Client: A phenylalanine near the target's C-terminus lies against both a helix and a strand of my 73-residue minibinder. The target is an Lrp/AsnC ligand binding domain-containing protein from Paracoccaceae.

Target sequence: MRCVFVQFRCDPGRTYEVADAIYDREVVSELYSTSGEYDLIAKIYIPPEADVGHWLNEKLFDIPGISRTLTTMTFKAF

Starting binder: SPEEENERLIARLLASVAEFLESIGFSPEEIAAVLGRVLSAIEASDEEHVEVDDMVRKGNHEFRLIPLLKRKR

Modelled complex:
């Protein structure tokens, strides 16, 4: 499994709606509310055979109420 | 040789970054720019462990890219 972190900025008043939608996608290991530039942070496990970019678009980025995201990706050569 | 193995590791790292960027829909020009920055950062360091920290954006989605290399000695 590949682990990525995604932070979400939500439209005003829609954070709980977005959080529920994220949970319903059945891909989140941990989800937390945050303060600052982003409202939520999710720890996501991605199947090793999945195309990560298409997976993110299909599973997360189409959720209504997201204004912007930040995905943190690691790439290892070792 | 360690030098040849390290070149192979770097090539695999760059390929992984390129594959991800293609999957998100970045253009070949955008991908080349990112790979150039990653390669330059790696070549500027002779440390055993190299961490590169780069940022790209596609629409309202930002991606923080952290390529990690452990060199053979």
């Amino acid at each position: 499994m590949r682990c990525v972190f995604v932070q979400f900025r939500c439209d005003p008043g829609r954070t709980y709606e977005v959080a529920d939608a994220i949970y319903d996608r059945e891909v989140v290991s941990e989800l937390y509310s945050t303060s600052g530039e982003y409202d939520l942070i999710a720890k996501i496990y991605i199947p090793p055979e999945a195309d990560v970019g298409h997976w993110l678009n299909e599973k997360l980025f189409d959720i209504p109420g997201i204004s912007r995201t930040l995905t943190t990706m690691t790439f290892k050569a070792f | 040789s360690p030098e040849e193995e390290n070149e192979r590791l770097i090539a695999r790292l760059l390929a992984s970054v390129a594959e991800f960027l293609e999957s998100i829909g970045f253009s070949p020009e955008e991908i080349a720019a990112v790979l150039g920055r990653v390669l330059s950062a790696i070549e500027a360091s002779d440390e055993e462990h190299v961490e590169v920290d780069d940022m790209v954006r596609k629409g309202n989605h930002e991606f923080r890219l952290i390529p990690l290399l452990k060199r053979k000695r």

How do they fit together?

Consultant: That residue is target Phe75. The binder's second strand pairs, backbone to backbone, with the target strand from Thr69 to Ala77, while its first helix covers Phe75 and reaches target Val52 and Gly53. Every structure and outcome here is computed, with no affinity measurement behind it. Each mutant is made from, and compared with, the best design so far, the incumbent.

Client: What does Phe20→Leu do in the binder's first helix?

Consultant: It underperforms in silico. Leucine still meets target Val52, Met73 and Phe75, but probably fills the space less well. Binder Ser23 also loses its hydrogen bond to target Asp51, and binder Leu13 its contact with target Lys76.

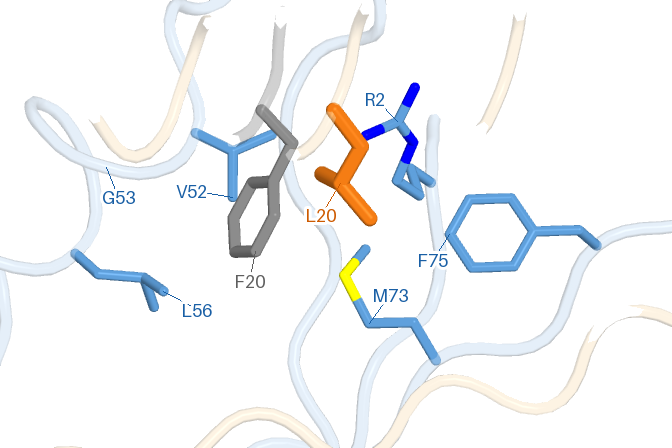
Phe20→Leu, old side chain gray and new orange, with target residues including Val52, Met73 and Phe75 in blue. In every panel, a dashed line is a polar contact in that particular model; a bond that most other predictions lack is treated as absent in the text.

Client: And Arg73→Gln, at the binder's C-terminus?

Consultant: This mutant is predicted to bind more tightly and becomes the incumbent. Neither residue keeps a lasting contact with the target, so the contacts don't explain the gain.

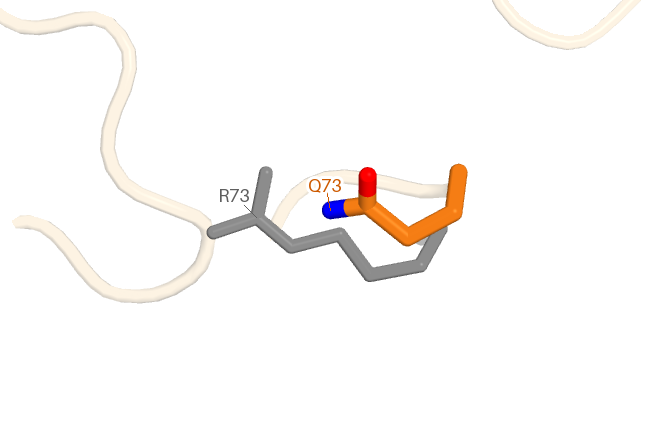
Arg73→Gln, with no target residue near enough to draw.

Client: What about Arg64→Phe, in the second strand?

Consultant: Weaker binding is predicted. The backbone hydrogen bonds to target Thr71 and Met73 persist, as does packing against Thr72, leaving the cause unclear.

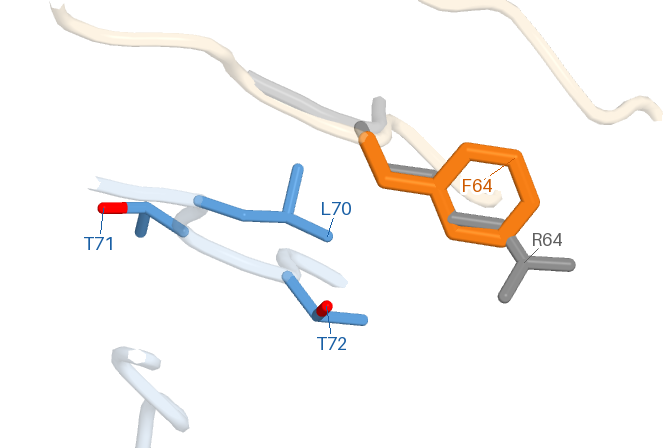
Arg64→Phe beside target Leu70, Thr71 and Thr72.

Client: Asn60→Asp, in the loop before that strand?

Consultant: In silico, it underperforms. Aspartate keeps the backbone pairing with target Thr69 but loses the hydrogen bond to Ser67's backbone and the packing against Ser67 and Arg68. Asparagine's amide can donate a hydrogen bond where a carboxylate cannot, which plausibly explains this.

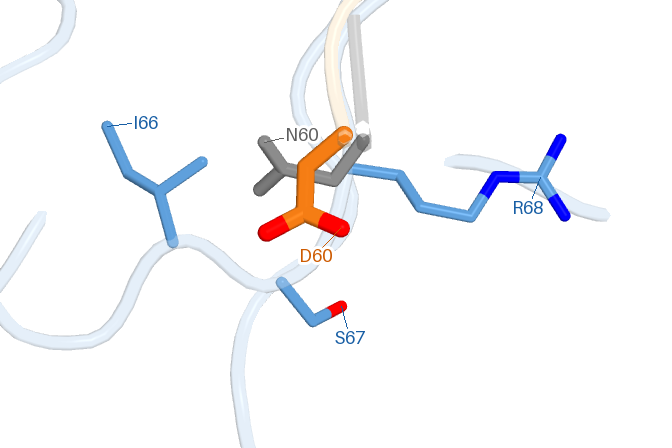
Asn60→Asp near target Ile66, Ser67 and Arg68.

Client: How does its strand neighbour fare with His61→Tyr?

Consultant: It is predicted to bind far more weakly. Histidine rests against target Phe61 and hydrogen-bonds to Thr69. The larger tyrosine may not fit, but the mutant cannot be placed reliably, so its contacts are unknown.

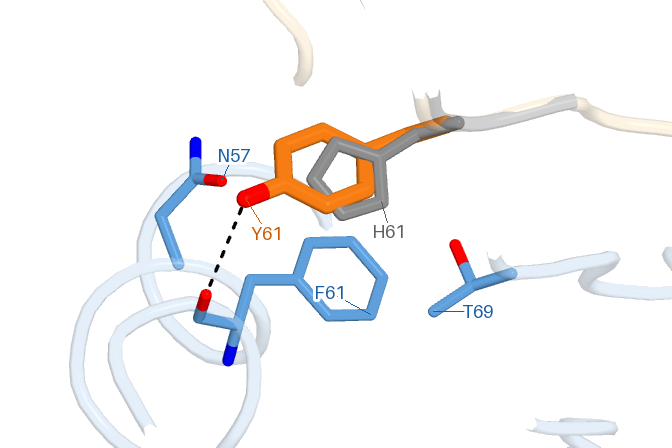
His61→Tyr with target Asn57, Phe61 and Thr69.

Client: Leu68→Glu, farther along the strand?

Consultant: That outperforms the incumbent in silico and is carried forward. Backbone bonds to target Phe75 and Ala77 remain, while packing shifts from Thr74 and Lys76 to Lys76 and Phe78. A negative charge may suit the nearby lysine, though no salt bridge appears.

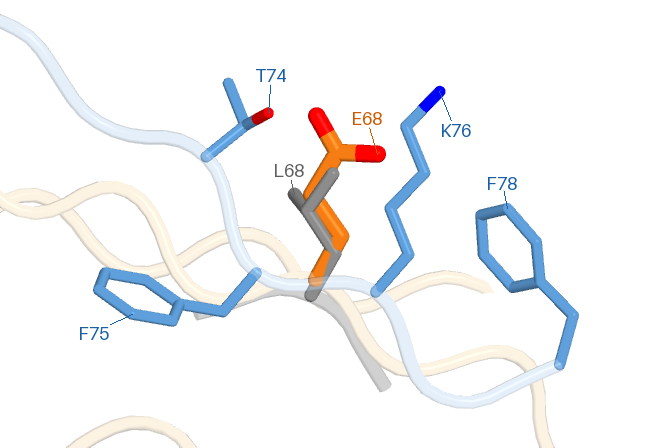
Leu68→Glu alongside target Thr74, Phe75, Lys76 and Phe78.

Client: What happens with Leu9→Lys, in the first helix?

Consultant: Predicted binding is about the same, so leucine stays. Contact moves from target Ala77 to Phe78, and lysine's long hydrocarbon stem may stand in for leucine.

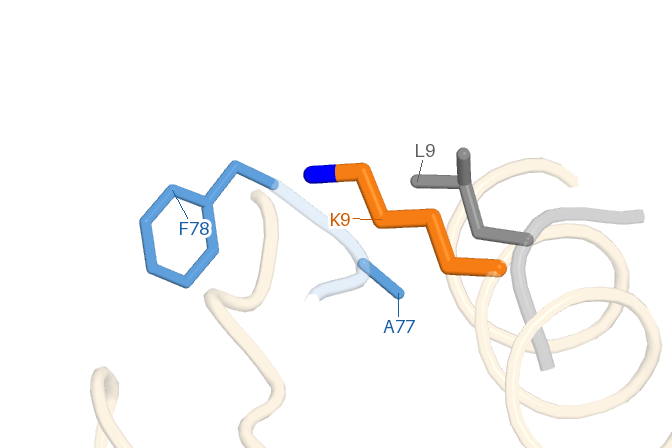
Leu9→Lys near target Ala77 and Phe78.

Client: And Leu65→Met, in the second strand?

Consultant: The mutant is expected to bind more weakly. Both residues touch target Phe75, but binder Ser23 loses its hydrogen bond to target Asp51. Branched leucine may seat the binder better than flexible methionine.

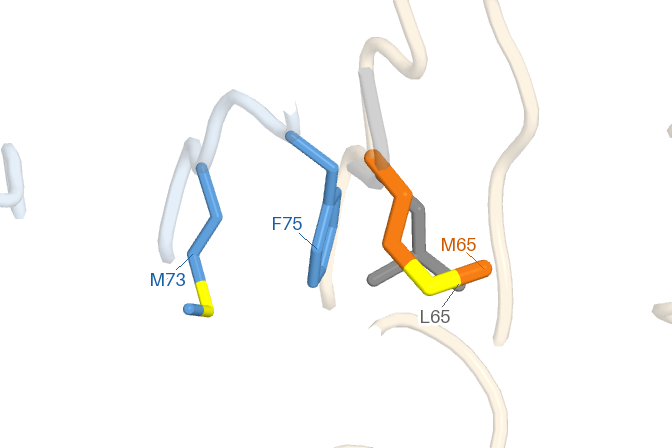
Leu65→Met beside target Met73 and Phe75.

Client: Back at binder position 64, what of Arg64→Leu?

Consultant: It comes out level in silico and is not adopted. Leucine preserves the backbone bonds to target Thr71 and Met73 and the contact with Thr72. Arginine's charge therefore seems dispensable, and phenylalanine's problem may be its shape.

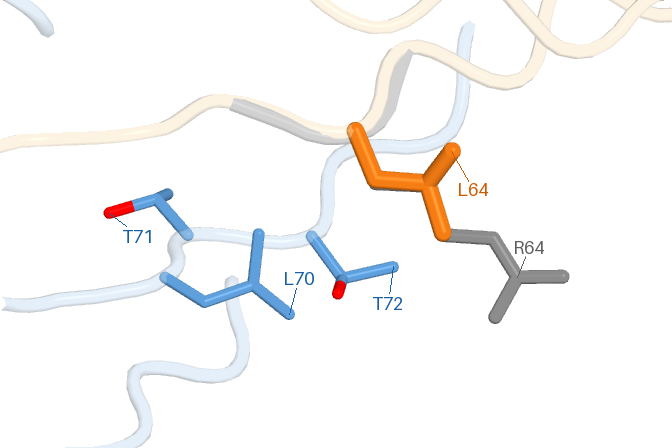
Arg64→Leu with target Leu70, Thr71 and Thr72.

Client: Leu9→Gly, in the helix?

Consultant: This one underperforms in silico. Glycine only grazes target Ala77, where leucine packs, and binder Lys70 loses a backbone bond to that alanine. Removing the side chain probably costs both packing and helix stability.

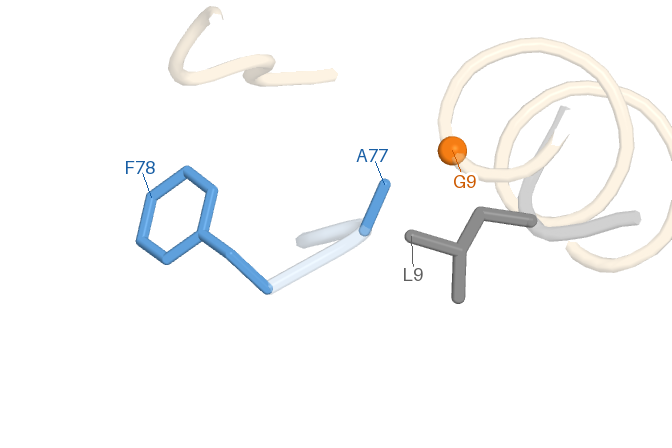
Leu9→Gly next to target Ala77 and Phe78.

Client: What does Pro67→Val do in the second strand?

Consultant: Tighter binding is predicted, making this the new incumbent. Proline hardly reaches target Phe75, whereas valine settles against it, although binder Ile66 loses contact with target Thr74. The new packing and valine's preference for strands may both contribute.

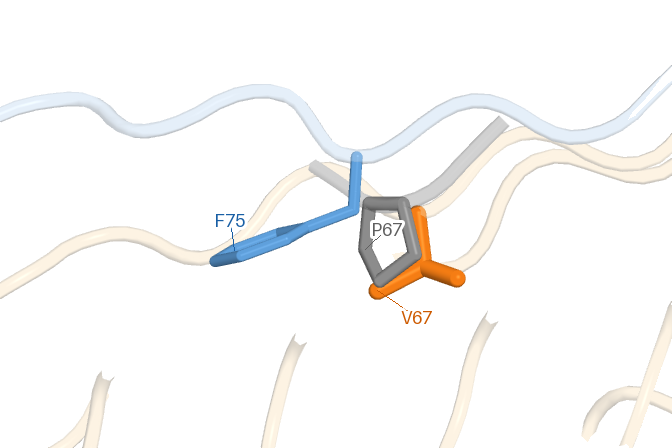
Pro67→Val beside target Phe75.

Client: Ser16→Asp, in the first helix?

Consultant: Computed binding is essentially unchanged, and serine stays. Either residue touches target Phe75, suggesting that this spot can accommodate a small charged group.

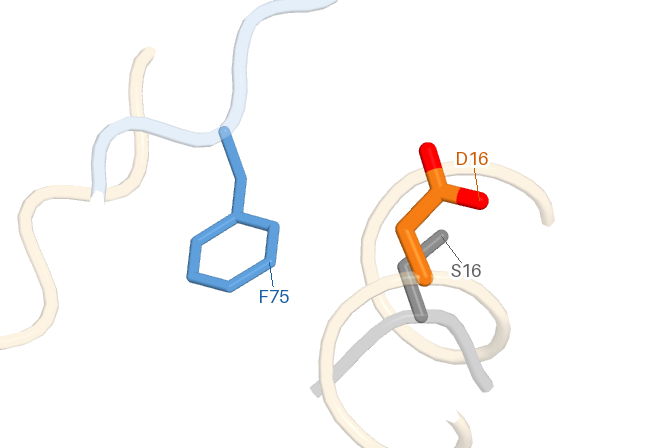
Ser16→Asp near target Phe75.

Client: How about Phe63→Tyr, in the pairing strand?

Consultant: It roughly ties in silico, so the incumbent stands. Tyrosine keeps the contact with target Thr71 but drops Phe61, and binder Ile24 parts from target Gly53. The contacts don't reveal why those losses cost so little.

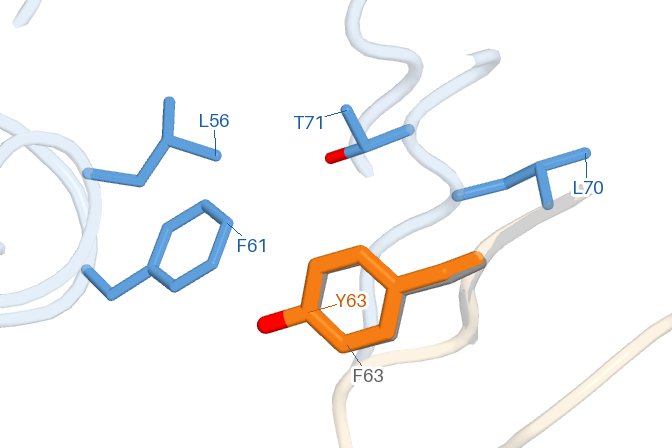
Phe63→Tyr among target Leu56, Phe61, Leu70 and Thr71.

Client: And Leu9→Lys again, now that the binder carries Val67?

Consultant: Again the prediction hardly moves, and leucine is retained. Here both residues reach target Ala77 and Phe78, consistent with a need for hydrocarbon reach that either can supply. Binder Glu68 also picks up a contact with target Phe78.

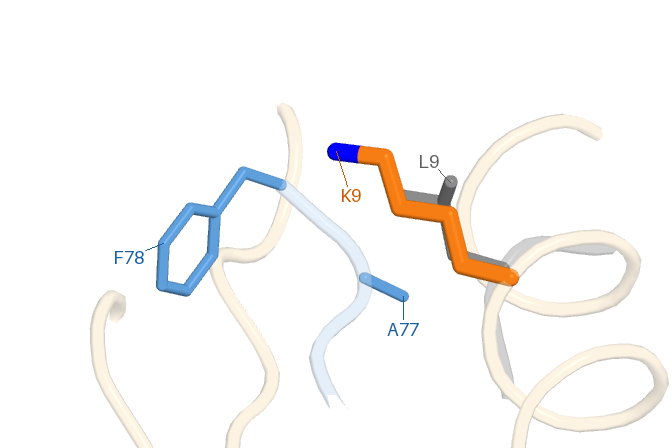
Leu9→Lys with target Ala77 and Phe78.

Client: Leu13→Thr, one helical turn along?

Consultant: It is predicted to bind more weakly. Leucine spans target Phe75, Lys76 and Ala77, while threonine just brushes Ala77 and is probably too short and polar for this patch. A new contact between binder Leu69 and target Ala77 does not make up the difference.

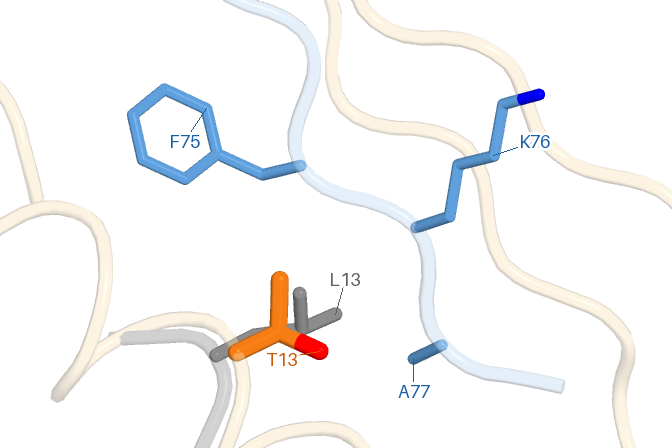
Leu13→Thr facing target Phe75, Lys76 and Ala77.

Client: What about Lys70→Leu, toward the end of the second strand?

Consultant: It underperforms badly in silico. Lysine makes a backbone bond to target Ala77 and lies against Phe78, but the mutant has no dependable modelled arrangement. Leucine could in principle make both contacts, so they don't explain a drop this large.

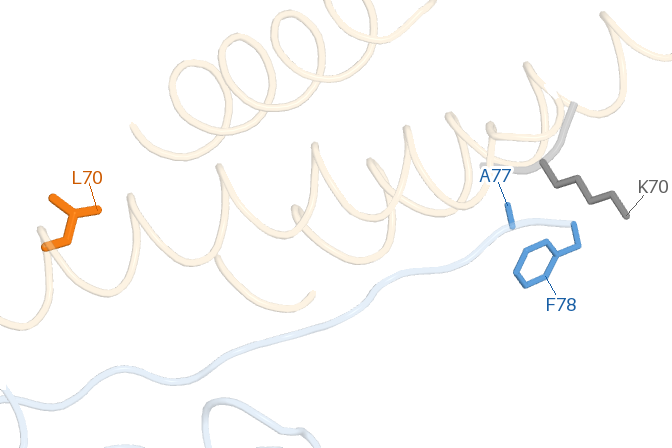
Lys70→Leu laid onto the earlier design's pose, near target Ala77 and Phe78.

Client: Glu62→Asp, near that strand's start?

Consultant: Predicted binding stays much the same, and glutamate remains. Aspartate keeps the backbone bonds to target Thr69 and Thr71 and the contact with Leu70, and adds a salt bridge to target Arg68. However, binder Arg57 now sits near that arginine, and their repulsion may cancel the benefit.

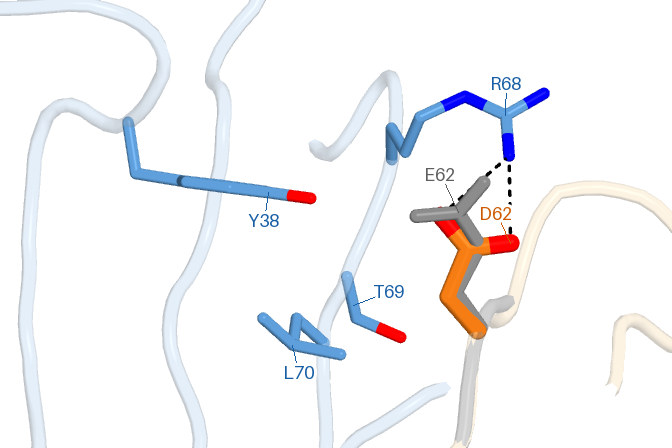
Glu62→Asp with target Tyr38, Arg68, Thr69 and Leu70.

Client: And Leu65→Arg, mid-strand?

Consultant: Far weaker binding is predicted. Leucine sits against target Phe75, whereas the arginine mutant yields no trustworthy complex. A long, charged side chain probably suits this hydrophobic spot even less than methionine does.

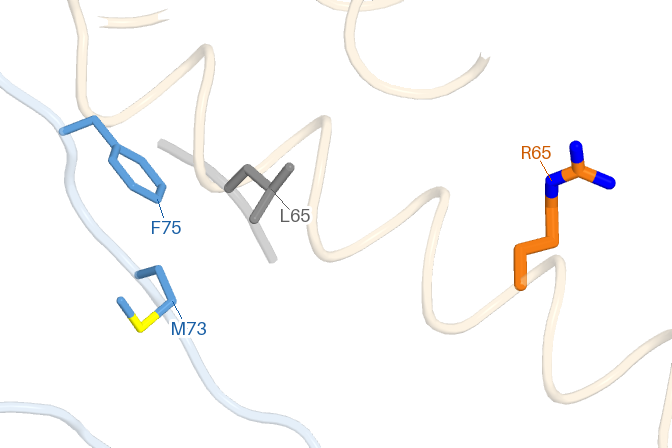
Leu65→Arg superimposed on the earlier design's pose, beside target Met73 and Phe75.

Client: Which design is best overall?

Consultant: The one carrying Pro67→Val + Leu68→Glu + Arg73→Gln. It far outperforms the starting binder in silico, and its interface is modelled with confidence.

Final binder: SPEEENERLIARLLASVAEFLESIGFSPEEIAAVLGRVLSAIEASDEEHVEVDDMVRKGNHEFRLIVELKRKQ

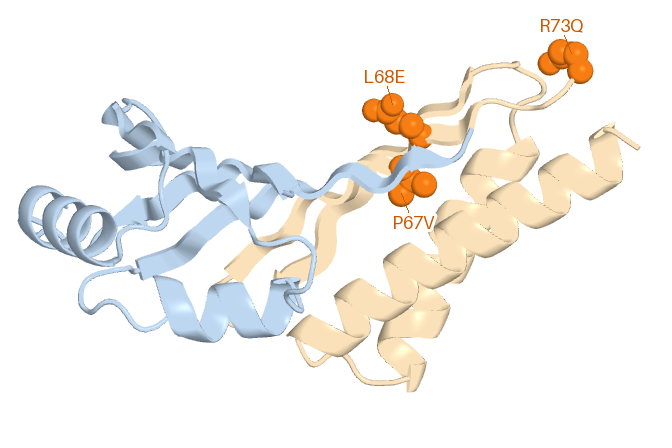
The whole final complex, target pale blue and binder pale orange, with side chains that differ from the start as orange spheres.

Client: So what does this target want from a binder?

Consultant: The predictions favor a strand that pairs with target Thr69 through Ala77, using the backbone of binder positions 60, 62, 64, 66, 68 and 70. They also favor hydrophobic side chains around target Phe75, supplied by binder Leu13, Val17, Phe20, Leu65 and Val67. At one end of the binder strand, they prefer the hydrogen-bonding side chains of Asn60 and His61. At the other, they prefer Glu68 beside target Lys76 and Lys70 beside target Phe78. Glutamine at binder position 73 is favored for no visible reason.

Binder position 9 appears to need reach, from leucine or lysine rather than glycine. Aspartate at 16 or 62, tyrosine at 63 and leucine at 64 are tolerated without computed gain. The predictions argue against smaller side chains at 13 and 20, aspartate at 60, phenylalanine at 64 and methionine at 65, and most strongly against tyrosine at 61, arginine at 65 and leucine at 70.